The target was ribosomal protein L7Ae from Bacillota.

Target sequence: MDSKEKLLGTLGLCQRAGKLKSGEFAVLEAIRKKTAIMVIVSNDASDNTKKEFSDKCSYYKVPIYFYGTMDELGHAIGKDVRTSLAITDAGFAKTLIKNLLSEKSTEEM

Starting nanobody, numbered sequentially along the chain: EVQLLESGGGEVQPGGSLRLSCAASGFIFELSFMSWYRQAPGKQREWVSEIDNLGRTKYAESVKGRFTISRDNAKNTLYLQMSSLRAEDTAVYYCAKHNAGSTDEDEYHWGQGTLVTVKP

Computed backbone of the complex, before any changes:
């Protein structure tokens, strides 16, 4: 199983465990309420969307990561397209971060 | 276990420069917000500078233009380049690792500190 499949599969597990928020409003609320442990924004989100999440995560000290496409993120959690996800569990976040680092070296090609 | 080990402190004349380092282990460094704080004798600990997981920086007004925070993710090391040092910069300098979503300094992970003395 490649690192992308592993990462996307973990997002699906996180969603089924009730430890993931998706959609712009829900993710922004999770950031403001300090329940978001990390945020993932799709690479194909608009510049305005990326800036909004970057600014909010900087203010609230929440790690932000840009990964995949909105189709990939939505499909991984069994939904339509999603530009943003918030992980609300430290254990899942730790696993996802390790997978993201593995994908990082591949995506830099 | 999170470990933060500061180094690079010492004595310097006014106007001089020092570079502080903080060696980090026990967590995924490149995804962490990191900060420098300082505490002068008899005073409260104060925030100096912050760098986020994307490398974006913030500075206390008292150090803007004189101090530069940076990170080397390959070496798991945080830096503070200090220049144009003044007597009021004399303090123990602490490296801090933030916890996501918390602004409570009591919940941060702290190093032991490194002493910077700027002679009057």
């Amino acid at each position: 199983m490649d690192s992308k499949e592993k990462l996307l599969g973990t997002l699906g597990l996180c969603q089924r465990a009730g430890k993931l928020k998706s959609g712009e409003f829900a993710v922004l609320e999770a950031i403001r309420k300090k329940t978001a442990i990390m945020v993932i924004v799709s690479n194909d989100a608009s510049d305005n969307t990326k800036k909004e999440f970057s600014d909010k995560c900087s203010y609230y000290k929440v790690p932000i990561y840009f990964y995949g496409t909105m189709d990939e993120l939505g499909h991984a959690i069994g939904k339509d397209v999603r530009t943003s996800l918030a992980i609300t569990d430290a254990g899942f976040a730790k696993t996802l971060i390790k997978n993201l680092l593995s994908e990082k070296s591949t995506e830099e090609m | 276990e999170v470990q933060l080990l500061e180094s690079g402190g010492g004595e310097v004349q006014p106007g001089g420069s020092l570079r502080l380092s903080c060696a980090a282990s026990g967590f995924i460094f490149e995804l962490s917000f990191m900060s420098w704080y300082r505490q002068a004798p008899g005073k409260q600990r104060e925030w100096v500078s912050e760098i986020d997981n994307l490398g974006r920086t913030k500075y206390a007004e008292s150090v803007k233009g004189r101090f530069t925070i940076s990170r080397d993710n390959a070496k798991n090391t945080l830096y503070l380049q200090m220049s144009s040092l003044r007597a009021e910069d004399t303090a123990v300098y602490y490296c801090a690792k933030h916890n996501a979503g918390s602004t409570d300094e009591d919940e941060y992970h702290w190093g032991q500190g490194t002493l910077v003395t700027v002679k009057p």

Nothing was measured in a laboratory: the structures were predicted, and each effect was judged from the computed interface.

The first variant carried F33→M in the binder's CDR1, where the phenylalanine had rested against target S58, K61 and V62. It ranked worse than the starting design, which remained the parent, the best design so far and the basis for the next variant. No reliable placement on the target emerged. Methionine is also hydrophobic, so the loss suggested a need for the shape or rigidity of the phenyl ring.

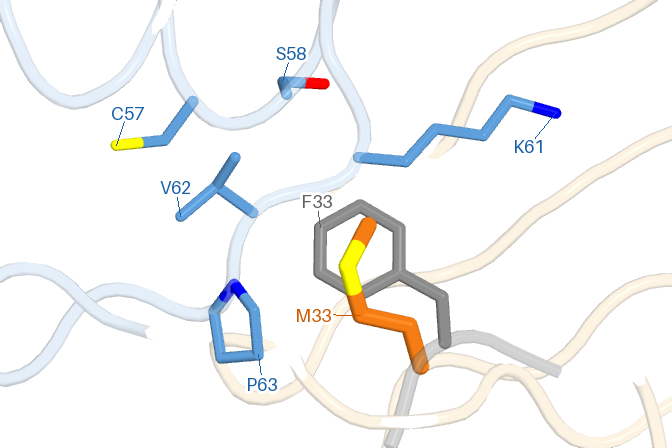
F33→M, with the old side chain in gray, the new in orange, and target C57, S58, K61, V62 and P63 in blue. Dashes in these pictures mark polar contacts in a single prediction; a bond that most other predictions lack is treated as absent in the text.

H98→Q/G101→D altered the binder's CDR3, where H98 had lain against target K61 and G101 had grazed target K34, Y60, K61 and V62. The pair ranked far worse and was dropped, its position on the target uncertain. Losing the histidine ring or crowding the space beside the glycine could each have been responsible.

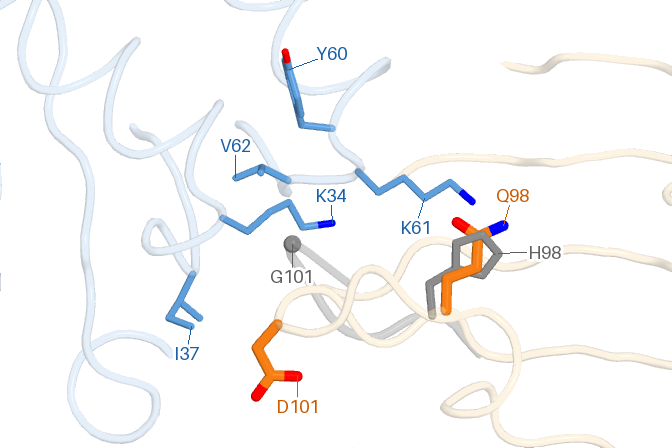
H98→Q/G101→D near target K34, I37, Y60, K61 and V62.

In I28→L/F33→V, both substitutions fell in CDR1. Binder I28 had only brushed target K94, while F33 had covered target S58, K61 and V62. This variant ranked far worse than the parent and yielded no dependable complex. Valine may have been too short to replace the ring, although the effect of I28→L was not isolated.

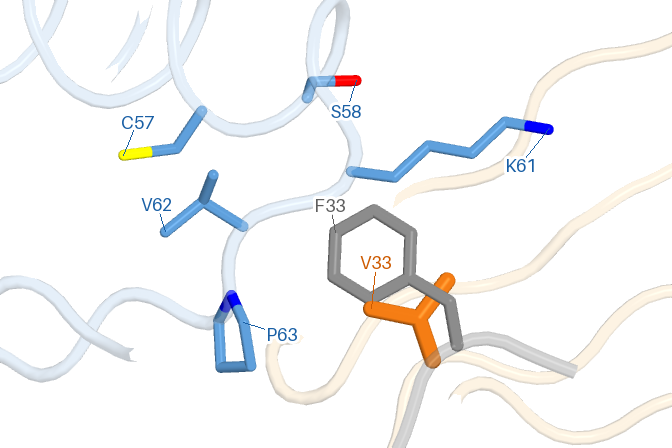
F33→V beside target C57, S58, K61, V62 and P63.

F33→L exchanged the same ring, which had met target S58, K61 and V62, for a branched aliphatic group. The result ranked worse, and the parent stood. The new contacts could not be assigned, but as with methionine, hydrophobicity alone seemed insufficient.

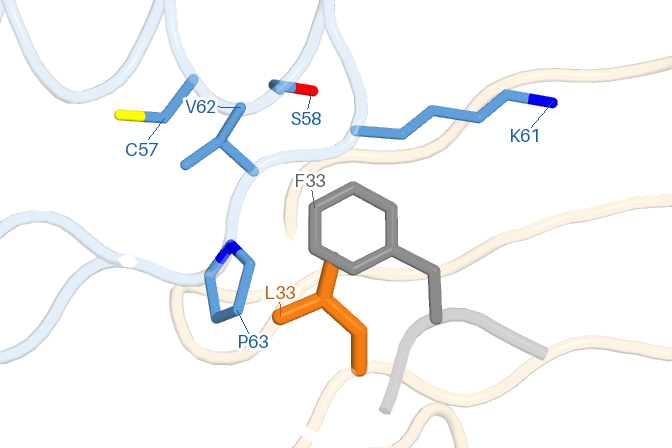
F33→L with target C57, S58, K61, V62 and P63.

L31→M/T103→I spanned two binder loops. L31 in CDR1 had leaned on target Y65 and I97, whereas T103 in CDR3 had lacked a consistent partner. The variant ranked better and became the parent. M31 lay against target P63 and I97, and I103 reached target Y59. Flexible methionine plausibly adapted to its nonpolar surroundings, while isoleucine offered the tyrosine ring more hydrocarbon surface than threonine had. Neither substitution could be credited alone.

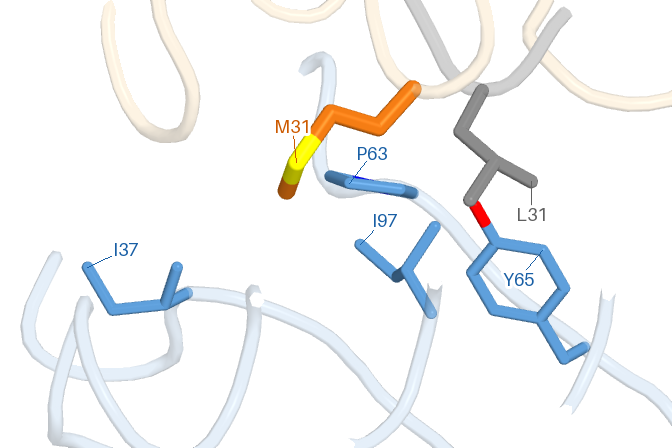
L31→M among target I37, P63, Y65 and I97.

S102→A removed a hydroxyl from a CDR3 residue that had made only glancing contact with target Y60 and K61. It ranked better and was carried forward. The alanine stayed just as peripheral, but its binder neighbour I103 now met target Y60 as well as Y59. The benefit was probably indirect, arising from how the loop settled against the two tyrosines.

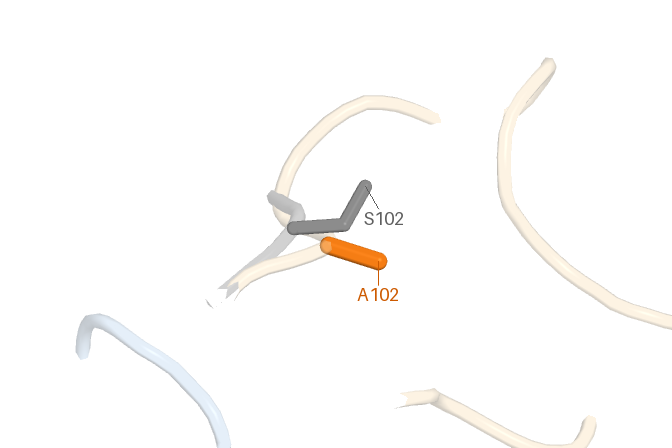
S102→A in the binder, with no target residue near enough to be drawn.

A100→Y/I103→L changed two nonpolar contacts in CDR3: A100 had sat against target I37 and V62, and I103 against target Y59 and Y60. The combination ranked far worse and was discarded. Binder Y100 met target A36 instead, and L103 only skimmed Y59. Tyrosine may have been too bulky for the alanine's niche, and leucine's different branching may have suited the aromatic pair less well, but their shares of the loss were unknown.

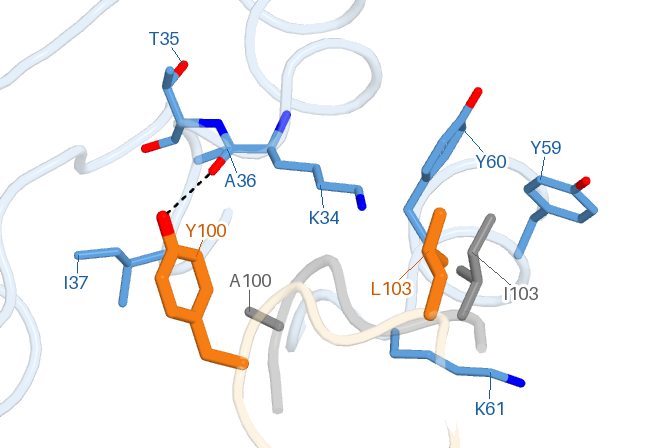
A100→Y/I103→L near target K34, T35, A36, I37, Y59, Y60 and K61.

F33→E put a carboxylate where the binder's ring had contacted target S58, K61 and V62. Against the parent it ranked far worse, with no trustworthy docking arrangement. A nearby lysine did not make the site suitable for an acid. The likely reason was that a lysine's hydrocarbon stem, like a valine, favors a nonpolar neighbour, and burying a charge there is costly.

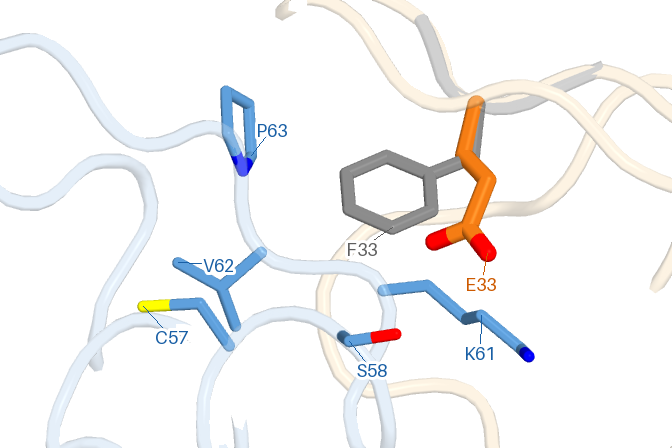
F33→E laid onto the parent's pose, with target C57, S58, K61, V62 and P63.

F33→Q/I103→M replaced both the CDR1 ring on target S58, K61 and V62 and the CDR3 isoleucine on target Y59 and Y60. It too ranked far worse, and the binder could not be placed with any certainty. A polar amide at position 33 was a plausible cause, given the earlier losses there, though the more flexible methionine might have contributed.

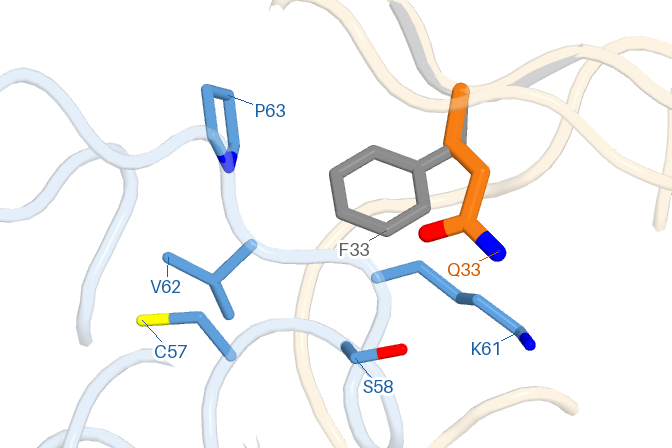
F33→Q superposed on the parent's pose, beside target C57, S58, K61, V62 and P63.

F33→Y added a single hydroxyl to the binder ring that had lain on target S58, K61 and V62. The variant ranked far worse, leaving the parent in place. Its geometry was too uncertain to reveal why, but aromaticity was evidently not enough. The hydroxyl may have lacked either room or a hydrogen-bond partner.

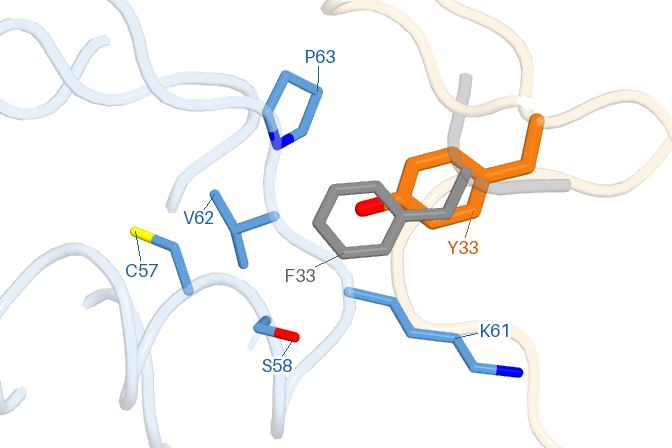
F33→Y next to target C57, S58, K61, V62 and P63.

With M31→N, a short amide replaced the CDR1 methionine that had bridged target P63 and I97. This ranked far worse and gave no credible complex, so methionine stayed. Since leucine and methionine had both made nonpolar contacts here, asparagine was probably too polar for the patch.

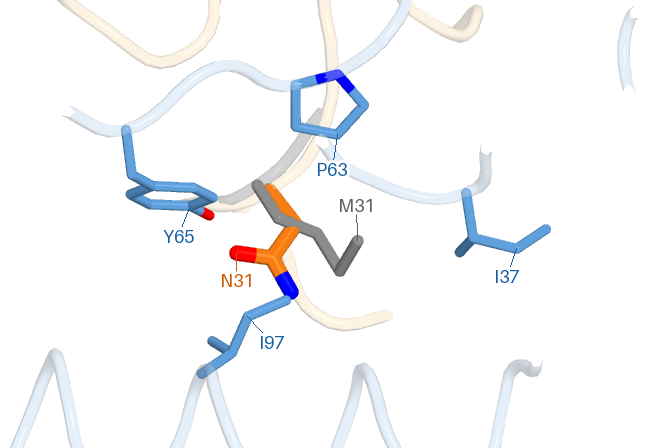
M31→N laid onto the parent's pose, among target I37, P63, Y65 and I97.

R56→N shortened a CDR2 side chain that had formed a hydrogen bond with target S54. It ranked far worse than the parent, and arginine was retained. No firm placement was obtained. Asparagine can also donate hydrogen bonds, so the loss pointed to a need for arginine's reach or perhaps its charge.

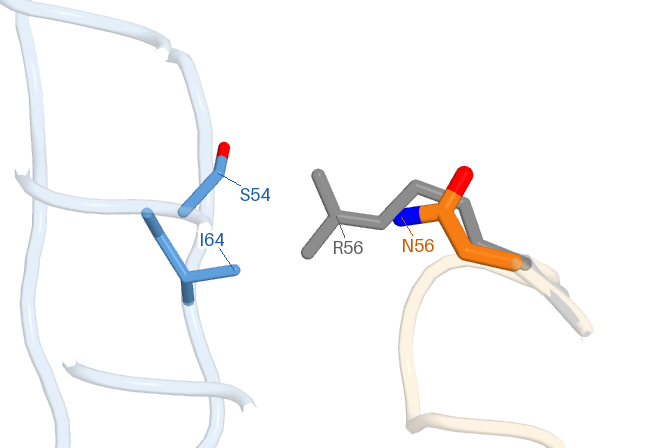
R56→N superposed on the parent's pose, with target S54 and I64.

G101→W placed an indole on the CDR3 residue whose backbone had been hydrogen-bonded to the backbone of target Y60. The variant ranked worse and was not kept. The binder shifted, with W101 lying against target I37 and I97 and hydrogen-bonding to the I37 backbone, while binder F33 gained contact with target P63. However, binder E50, A100 and I103 lost their packing against target K61, V62 and Y59, respectively. The tryptophan's new contacts apparently did not repay the disruption of the arrangement that glycine had allowed.

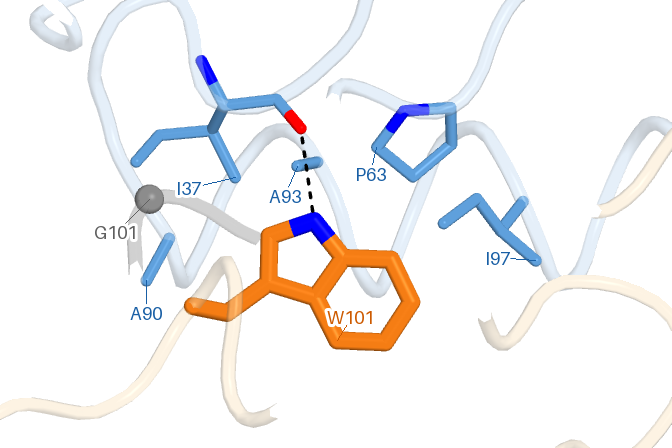
G101→W with the parent laid onto the new pose, near target I37, P63, A90, A93 and I97.

F33→W/A100→I enlarged two binder residues, the CDR1 ring on target S58, K61 and V62 and the CDR3 alanine on target I37 and V62. Together they ranked worse, and the parent was unchanged. W33 contacted target C57, S58 and K61, and I100 met target I37 and P63, so neither kept V62. Binder G101 gained a backbone hydrogen bond to target K34, but E50 no longer pressed against target K61, nor I103 against Y60. Added bulk at either position may have displaced these neighbouring contacts.

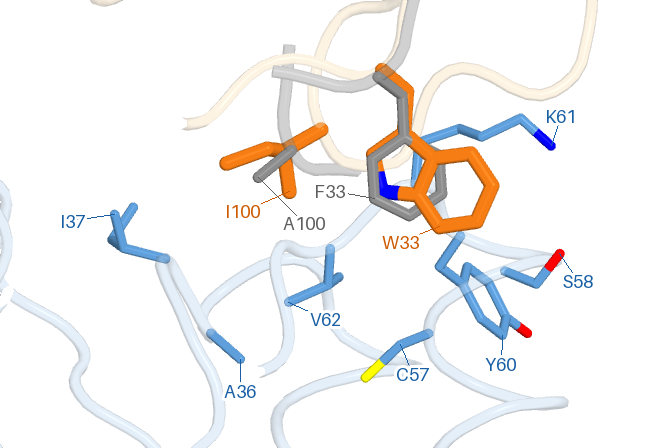
F33→W/A100→I with target A36, I37, C57, S58, Y60, K61 and V62.

E50→Q neutralized the CDR2 glutamate that had lain alongside target K61 and formed a salt bridge with it. The substitution ranked far worse and was set aside, with no well-defined complex. Because glutamine has nearly the same size and shape, the negative charge was most likely what mattered.

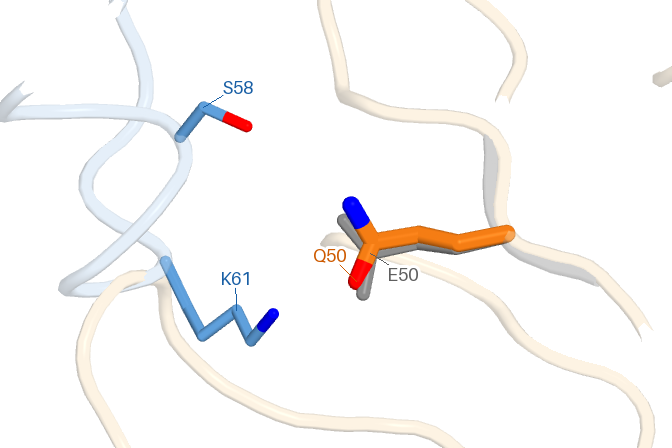
E50→Q laid onto the parent's pose, beside target S58 and K61.

A100→P introduced a small ring at the CDR3 position that had touched target I37 and V62. Ranking better, it became the new parent. The proline kept both contacts and added target P63. It probably supplied compact nonpolar surface without projecting as far as tyrosine or isoleucine, and its restricted backbone may also have steadied the loop.

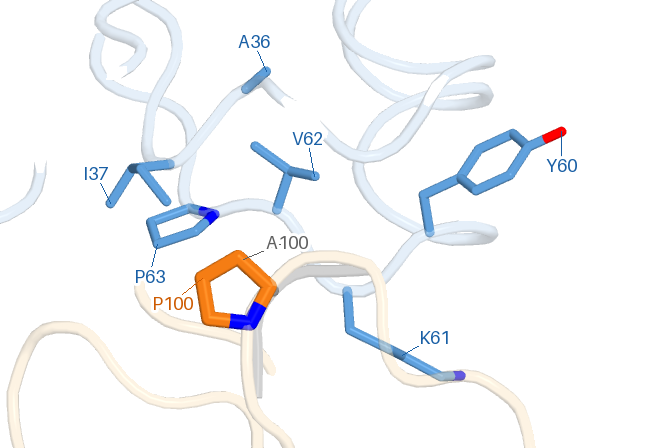
A100→P among target A36, I37, Y60, K61, V62 and P63.

N99→S trimmed a CDR3 residue that had lightly touched target Y60 and K61. It ranked about level with the parent and was not adopted. Serine retained only a faint contact with K61, and binder L54 lost its packing against target I64. The side chain at position 99 appeared to contribute little in either form.

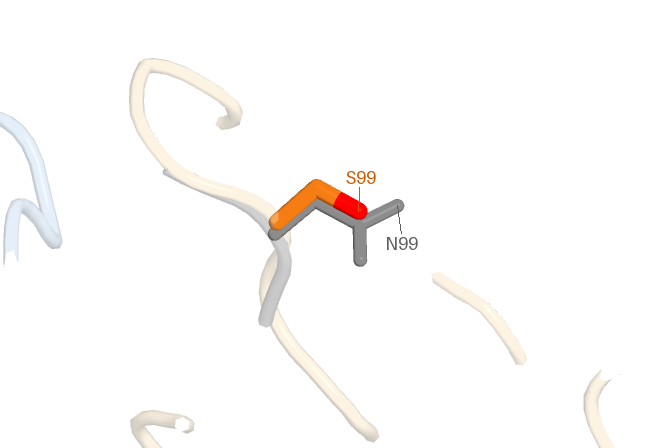
N99→S in the binder, with no target residue close enough to be shown.

The best design overall carried L31→M/A100→P/S102→A/T103→I. It ranked far better than the starting nanobody, and its interface was predicted with confidence.

Final sequence: EVQLLESGGGEVQPGGSLRLSCAASGFIFEMSFMSWYRQAPGKQREWVSEIDNLGRTKYAESVKGRFTISRDNAKNTLYLQMSSLRAEDTAVYYCAKHNPGAIDEDEYHWGQGTLVTVKP

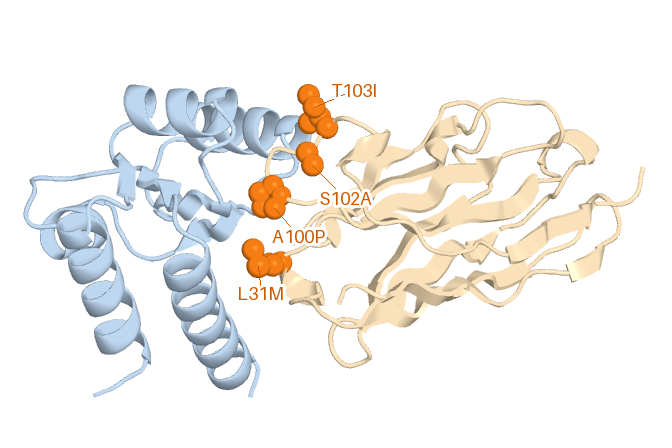
The whole final complex, with the target in pale blue, the binder in pale orange, and side chains that differ from the start as orange spheres.

Taken together, the predictions favored a binder that met target K61 with both charge and packing. Binder E50 supplied the salt bridge, H98 lay against the lysine, and F33 covered it along with target C57, S58 and V62. Position 33 favored phenylalanine specifically: every variant with an aliphatic, polar, charged or larger aromatic replacement ranked worse, although some carried a second substitution. In CDR2, the predictions also preferred the long R56 for the hydrogen bond to target S54. Binder N53 hydrogen-bonded to the backbone of target I64, L54 rested on target I64 and F66, and K58 hydrogen-bonded to target S58, but these three positions were never varied.

Around that centre, the predictions favored nonpolar side chains of fitting size: methionine at binder position 31 against target P63 and I97, proline at 100 against target I37, V62 and P63, and isoleucine at 103 against target Y59 and Y60. The residues between P100 and I103 were best kept small, with G101 bonding to the target backbone and alanine at 102. The changes to avoid were replacing F33, neutralizing E50, shortening R56 to asparagine, making position 31 polar, and adding bulk at 101 or, less certainly, at 100.